Student: Doc, the death on curing toxin from Marinobacter, offers a mostly helical site where leucines and isoleucines lie among charged side chains. How does an antibody Fv cover the greasy parts while accommodating the charges?

The target sequence: MKPWKVILTDAALTDLDAILETTLEEFGTLQLKRYTEQIERAIRELEEAGNLAPLLKQRPDIRPGIATYPLAREGKASPHQFYLKMENDAHNQSIIILRVLHQRMDPEAHL

The starting design: VH: QVQLVQSGAEVKKPGASVKVSCKASGYIFTFYLIHWVRQAPGQGLEWMGYILPGSGRTKYNEKFKGKATMTSDTSASTAYMELSSLRSDDTAVYYCARDFEHIHPFAYWGQGTTVTVSS VL: DIVMTQSPSTLSASVGDRVTITCKASQSVGIYLAWYQQKPGKAPKLLISDASRLLSGVPSRFSGSGSGTEFTLTISSLQPDDFATYFCQQDGSDTHTFGQGTKLEIK

Modelled complex:
Amino acid sequence: MKPWKVILTDAALTDLDAILETTLEEFGTLQLKRYTEQIERAIRELEEAGNLAPLLKQRPDIRPGIATYPLAREGKASPHQFYLKMENDAHNQSIIILRVLHQRMDPEAHL
Amino acid sequence: QVQLVQSGAEVKKPGASVKVSCKASGYIFTFYLIHWVRQAPGQGLEWMGYILPGSGRTKYNEKFKGKATMTSDTSASTAYMELSSLRSDDTAVYYCARDFEHIHPFAYWGQGTTVTVSS
Amino acid sequence: DIVMTQSPSTLSASVGDRVTITCKASQSVGIYLAWYQQKPGKAPKLLISDASRLLSGVPSRFSGSGSGTEFTLTISSLQPDDFATYFCQQDGSDTHTFGQGTKLEIK
Repeated sequence: MKPWKVILTDAALTDLDAILETTLEEFGTLQLKRYTEQIERAIRELEEAGNLAPLLKQRPDIRPGIATYPLAREGKASPHQFYLKMENDAHNQSIIILRVLHQRMDPEAHL
Repeated sequence: QVQLVQSGAEVKKPGASVKVSCKASGYIFTFYLIHWVRQAPGQGLEWMGYILPGSGRTKYNEKFKGKATMTSDTSASTAYMELSSLRSDDTAVYYCARDFEHIHPFAYWGQGTTVTVSS
Repeated sequence: DIVMTQSPSTLSASVGDRVTITCKASQSVGIYLAWYQQKPGKAPKLLISDASRLLSGVPSRFSGSGSGTEFTLTISSLQPDDFATYFCQQDGSDTHTFGQGTKLEIK
């Protein structure tokens, strides 16, 4: 199975910078490490499974072509999720992470 | 392959400053703390502080506040440490190290940068 | 600050010996204790994290134990490649401290 290319936009990287700074300041280095591992796990899952990733949720209610992918995993609170689109053609399979937003944020105001 | 590559050895006079670089590759640079560790000749290891590269948030060992300044350039995946007002007792090897992978502290180290301060 | 005190400072031993290095913390660090090996002119190499977790690629003759304030690193059968200085490090806080080091000399 060919891995999908996962690309983070500048906006998504800026979102993550803020999330990681807050995590470090409020909870310390151990929680930063755990949250970074959750983020990397989510990226790896998308690389390996692409459009078949089990937690992927299509969100046409937000905008056509948009999906979400949660960071939360069993027993680990994580209020953020990826907002992404997929590009799949004969030679390229890629996932573009557009934003990383808190579940309580209005995605339409930020997309 | 996670890799940290540091800038070359420096010879400085007292009162000068020096800026050591640490170029990271093989991982998402803004996801992990970069730590700086000092080793004076014949001495043990001293933790100097860390930076979270994306935000620029730092924490310094109190001993090195005012002596060391840690910065980063995310577009170059490079961390920097500047030492000011150098004295002979600042002569040491300076290492950068990446924070955790999973639960492993300081699993990845730069090769070290020797800074020699002599008159 | 959590002070880490290693003993002994220098240890001389022969190939095949079992050696033990002790690290003592001034206050509890739970299991958050790492062990490093450093050879002259080289960066430290992480051997053990979380007091007893052996990193991949590290020989099984290395082992770690302890919790709270007292920890040990053991080499069950010393090899020529094990000549080095060994450091413990507490990792239970956002600040870090290292032990002063134990130089292992091979006869």

Tutor: We can take it change by change. The structures are computed, so every effect on binding is a prediction rather than a measurement. H: and L: mark the antibody's heavy and light chains, residues without a prefix are the target's, and numbering is sequential along each chain.

Student: Where does H:L33I land relative to the starting design?

Tutor: Far below it in the predictions. H:L33, in CDR-H1, rests against T29 and L32, while the variant cannot be placed reliably on the target. Isoleucine branches closer to the backbone, so shape may matter here. The start remains our working design.

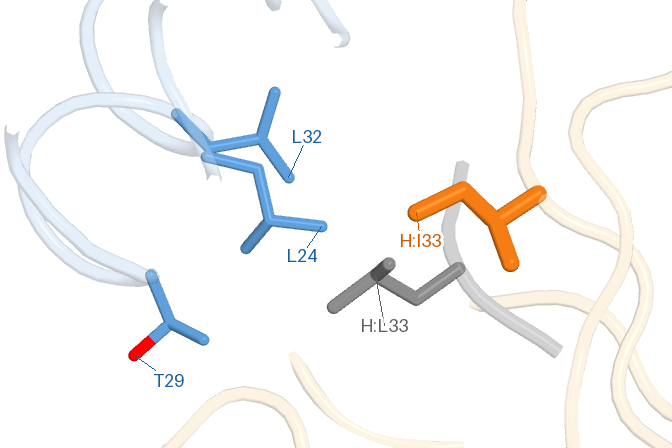
H:L33I near L24, T29 and L32, with the old side chain gray, the new one orange and target residues blue. Here and below, any dashes link polar atoms that lie close in one sampled model; the text follows the consensus of the predictions, so the two can differ.

Student: Any binding benefit from H:I103W?

Tutor: None, it is a predicted liability. H:I103 in CDR-H3 lies against K33. Tryptophan may be too bulky there, though the modelled complex is too uncertain to show it.

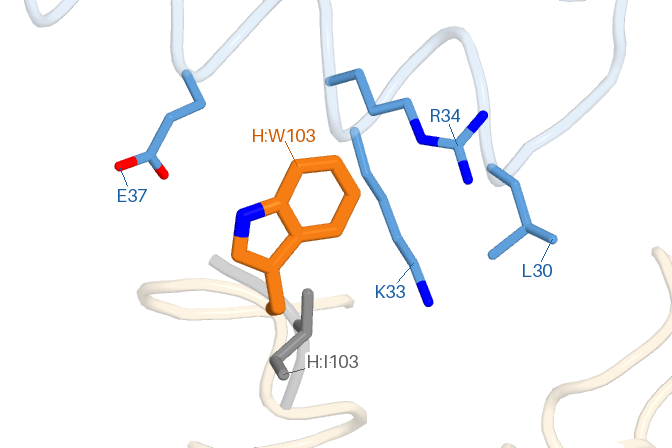
H:I103W with target residues L30, K33, R34 and E37.

Student: Would H:T30L+H:L33W count as affinity maturation?

Tutor: No, it sharply erodes predicted affinity. In CDR-H1, H:T30 only grazes D17 and L20, while H:L33 meets T29 and L32. Both grow larger, and no dependable binding mode emerges. Crowding is plausible, but neither change can be blamed alone.

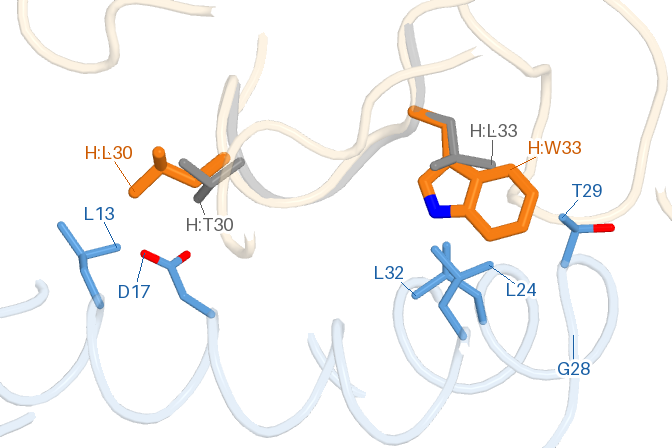
H:T30L+H:L33W laid onto the earlier design's pose, near D17, T29 and L32.

Student: How does L:D94H alter recognition of the target?

Tutor: Recognition is predicted to worsen. L:D94 in CDR-L3 sits against T29 and hydrogen-bonds to its backbone and side chain. The variant's placement is uncertain, but a histidine ring probably cannot reproduce the carboxylate's bonding geometry.

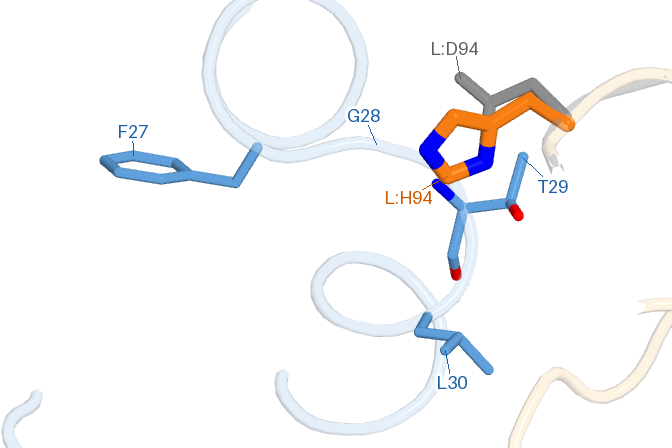
L:D94H laid onto the earlier design's pose, beside G28, T29 and L30.

Student: Is H:R57V likely to gain or lose affinity?

Tutor: It is predicted to gain, and it joins the working design. H:R57 in CDR-H2 forms salt bridges with E21 and E25. Valine gives those up and packs against E21 and L24, while H:H104 gains a backbone hydrogen bond with K33. Exposed salt bridges compete with water, so a compact nonpolar contact may be worth more.

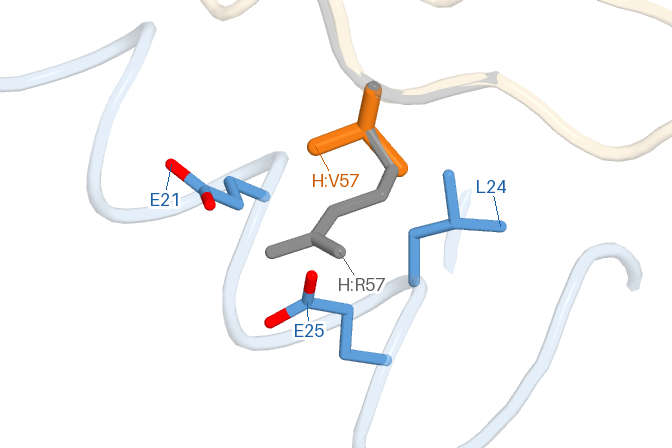
H:R57V with target residues E21, L24 and E25.

Student: Where does L:D91V land relative to that working design?

Tutor: Far above it in the predictions, so it is carried forward. This CDR-L3 position hardly reaches the target: aspartate brushes K33, and valine brushes L30. Elsewhere, L:H96 comes against T29 and the H:H104 bond disappears. Those contacts scarcely explain so large a gain. Perhaps the aspartate is costly to shield from water.

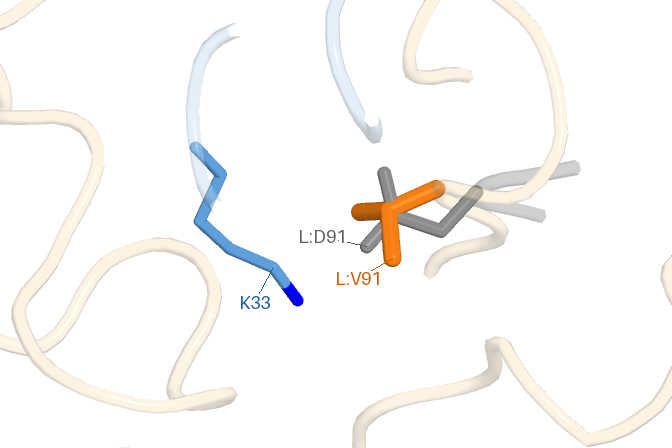
L:D91V with target residue K33.

Student: Does H:H102G+H:I103V bring any binding benefit?

Tutor: Yes, a predicted benefit, and both changes are kept. H:102 skims K33 and E37 before and after. H:I103 has no steady contact by this stage, and valine only lightly touches that same pair, while H:V57 loses L24. Smaller residues may let CDR-H3 settle more easily, but the contacts give no clear reason, and neither change can claim the credit.

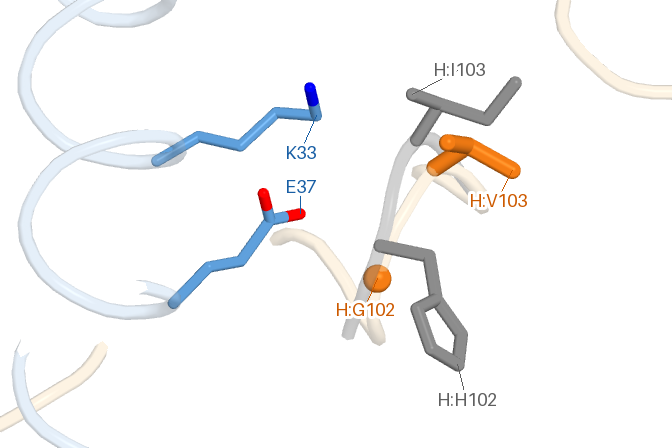
H:H102G+H:I103V beside K33 and E37.

Student: Would H:F100H+H:G102H mature affinity?

Tutor: No, predicted affinity stays flat, and the working design stands. In CDR-H3, the packing of H:F100 on K33 gives way to a backbone hydrogen bond, and H:102 goes from a glancing contact to a backbone hydrogen bond with E37. The new bonds may merely offset the lost packing.

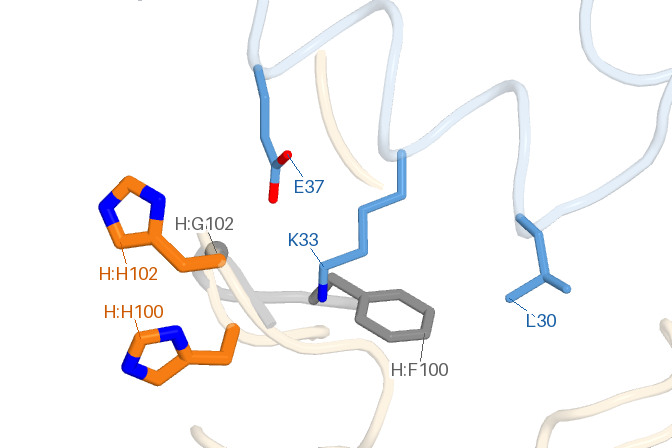
H:F100H+H:G102H with target residues L30, K33 and E37.

Student: What does L:D94S do to recognition?

Tutor: Modelled recognition worsens greatly. In the working design, L:D94 lies against G28 and T29 and hydrogen-bonds to the latter's backbone and side chain. Serine only grazes these residues, and the bonds vanish. Its short, neutral side chain seems a poor substitute where the target's loop enters a helix, a setting that often suits a carboxylate.

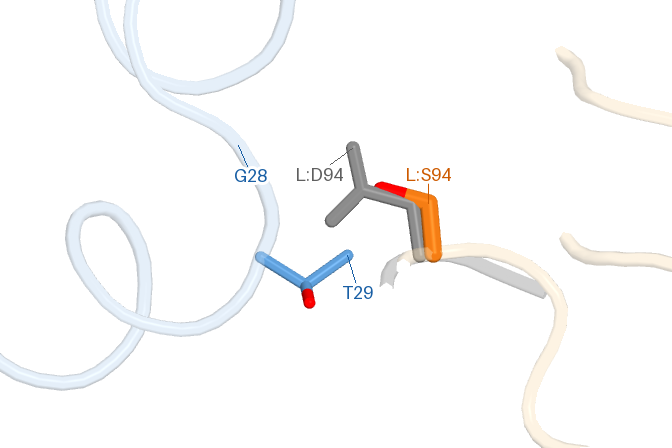
L:D94S beside G28 and T29.

Student: Should we expect H:F31Y to gain or lose affinity?

Tutor: Expect a large loss. H:F31 in CDR-H1 nestles among L16, T36, I39, E40 and I43, with a backbone hydrogen bond to T36. Tyrosine keeps L16 and I39 and reaches L20, but loses the rest. The added hydroxyl probably fits badly in this largely nonpolar patch. A new hydrogen bond from H:T30 to D17 does not compensate, nor does packing of H:V57 on L24 and H:F100 on T36.

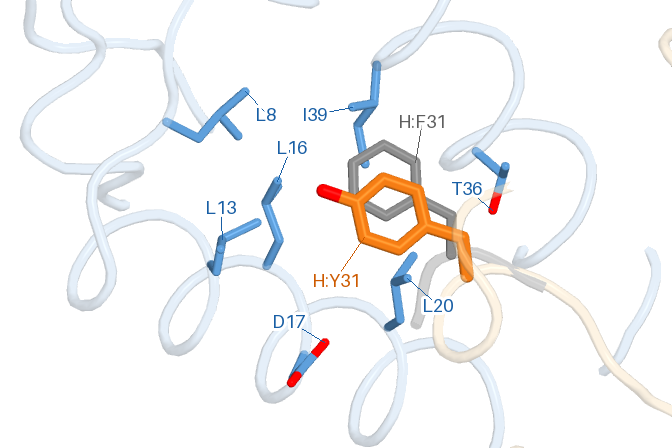
H:F31Y among L16, D17, L20, T36 and I39.

Student: And where does H:F31L land?

Tutor: On par with the working design in the predictions, so phenylalanine stays. Leucine retains L16, I39, E40 and the backbone bond to T36, though it no longer packs against T36 or I43. H:V57 also regains L24. A fitting hydrophobic side chain apparently suffices without being aromatic.

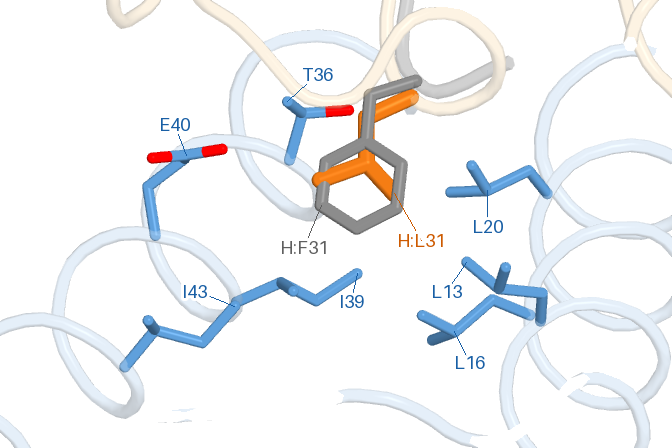
H:F31L among L16, T36, I39, E40 and I43.

Student: Any binding benefit from H:F31S?

Tutor: None, it is a severe predicted liability, with no trustworthy arrangement on the target. Serine is presumably too small and polar to cover L16, I39 and I43 as phenylalanine does.

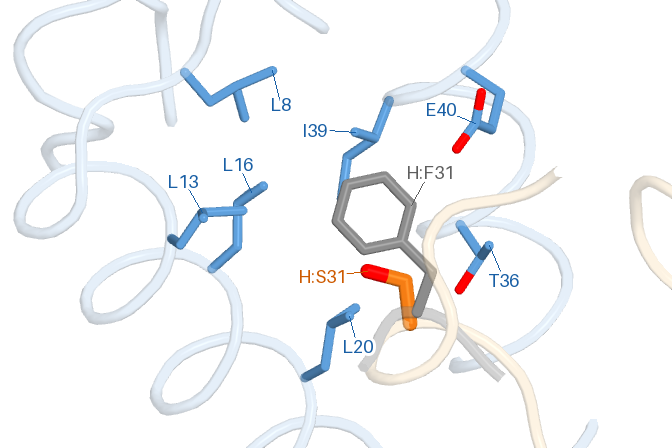
H:F31S with target residues L16, T36, I39 and E40.

Student: Would H:F31L+L:D94S be affinity-maturing?

Tutor: No, it erodes computed affinity. Leucine again holds L16, I39, E40 and the bond to T36, while serine loses the hydrogen bonds to T29. The single changes point to serine as the cause. The contacts do not explain why the pair suffers less than L:D94S alone.

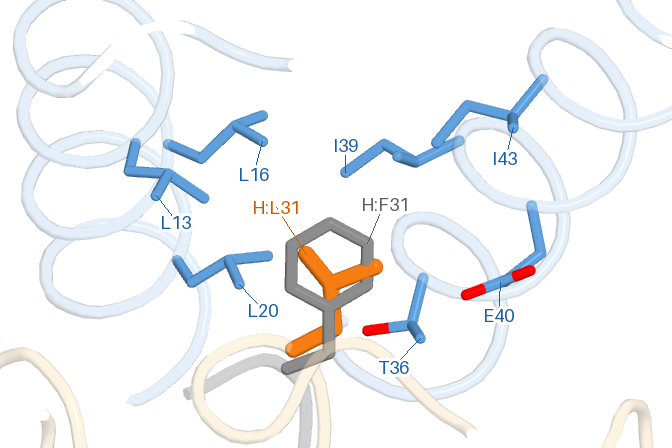
The H:F31L change among L16, T36, I39 and E40.

Student: How does H:S55N+H:V57N alter recognition?

Tutor: Predicted recognition becomes much worse. In CDR-H2, H:S55 touches E21, and H:V57 now touches E21 and E25. H:N55 adds a hydrogen bond to E21, while H:N57 bonds to E25 and lies against L24. Elsewhere, H:T30 bonds to D17, H:F31 reaches L20 and H:D99 meets K33. However, H:F31 loses its backbone bond to T36, H:Y32 its packing on T36, and L:D94 its contact with G28. The new bonds may come at the price of a shifted interface, though we cannot tell which change is responsible.

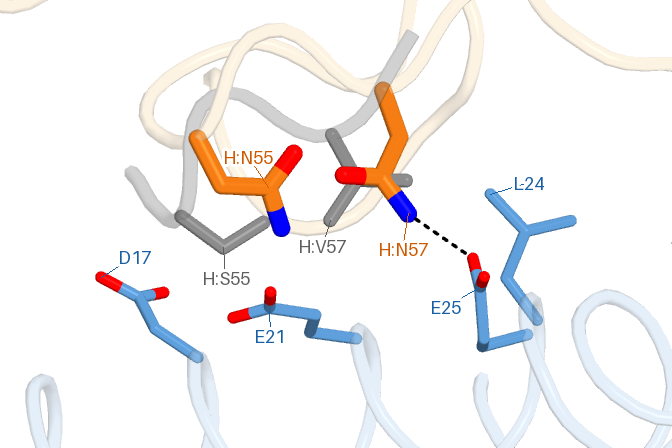
H:S55N+H:V57N near D17, E21, L24 and E25.

Student: Is H:Y50D+L:Y32E likely to gain or lose affinity?

Tutor: It is predicted to lose heavily. H:Y50 in CDR-H2 covers L24 and T29, while L:Y32 in CDR-L1 rests on L30 and hydrogen-bonds to R34. The variant has no reliable placement. Carboxylates are probably poor partners for those leucines, but the separate effects are unknown.

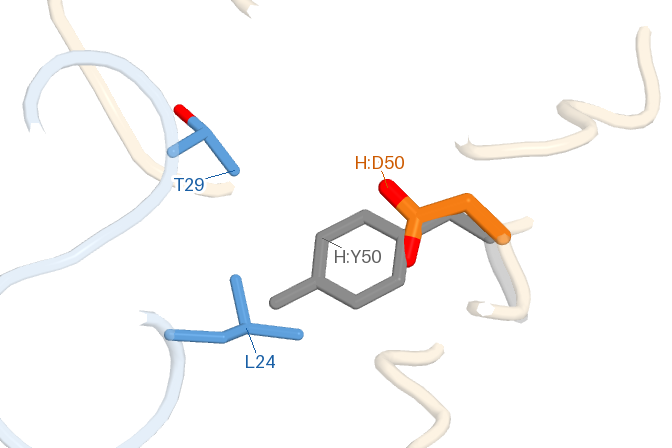
H:Y50D laid onto the earlier design's pose, beside L24 and T29.

Student: Where does H:Y32S land relative to the working design?

Tutor: Below it in predicted binding. H:Y32 in CDR-H1 lies along T36 and E40 and hydrogen-bonds to E40. Serine makes no lasting contact, and neighboring H:F31 loses its backbone bond to T36, although H:V57 regains L24. The ring probably both carries the hydroxyl within reach and steadies the loop.

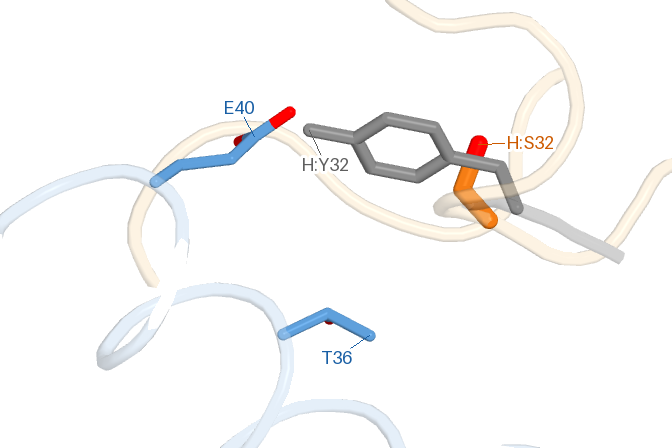
H:Y32S with target residues T36 and E40.

Student: Which design comes out best overall?

Tutor: The one carrying H:R57V+H:H102G+H:I103V+L:D91V. It is predicted to bind far better than the start, and its interface is modelled with confidence.

Its sequence: VH: QVQLVQSGAEVKKPGASVKVSCKASGYIFTFYLIHWVRQAPGQGLEWMGYILPGSGVTKYNEKFKGKATMTSDTSASTAYMELSSLRSDDTAVYYCARDFEGVHPFAYWGQGTTVTVSS VL: DIVMTQSPSTLSASVGDRVTITCKASQSVGIYLAWYQQKPGKAPKLLISDASRLLSGVPSRFSGSGSGTEFTLTISSLQPDDFATYFCQQVGSDTHTFGQGTKLEIK

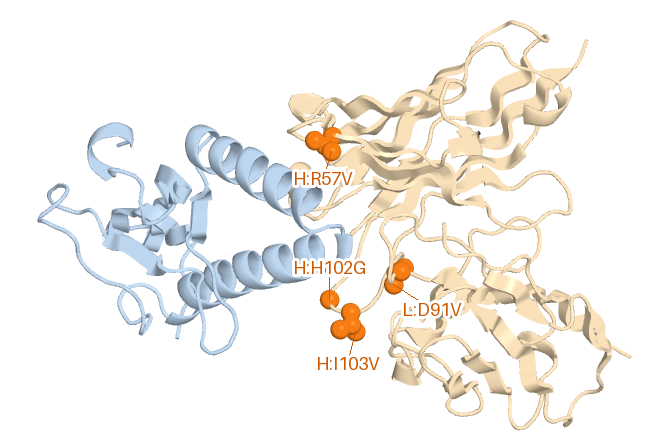
The whole final complex, with the target pale blue, the binder pale orange and side chains that differ from the start as orange spheres.

Student: So what does this target want from a binder?

Tutor: The predictions favor phenylalanine or leucine at H:31 against L16 and I39, tyrosine at H:32 reaching E40, and aspartate at L:94 bonding to T29. They favor leucine at H:33 against L32 and, judged only as a pair, tyrosines at H:50 and L:32 over L24 and L30. H:L52 covers L20 and L24, though no variant probes it. Around this core, they prefer valine to the original charged residues at H:57 and L:91, and glycine with valine at H:102 and H:103.

They argue against tyrosine or serine at H:31, isoleucine at H:33, tryptophan at H:103, serine at H:32, and histidine or serine at L:94. They also disfavor swapping the paired tyrosines for acids or placing asparagines at both H:55 and H:57. On this surface, extra hydrogen bonds alone do not ensure better predicted binding.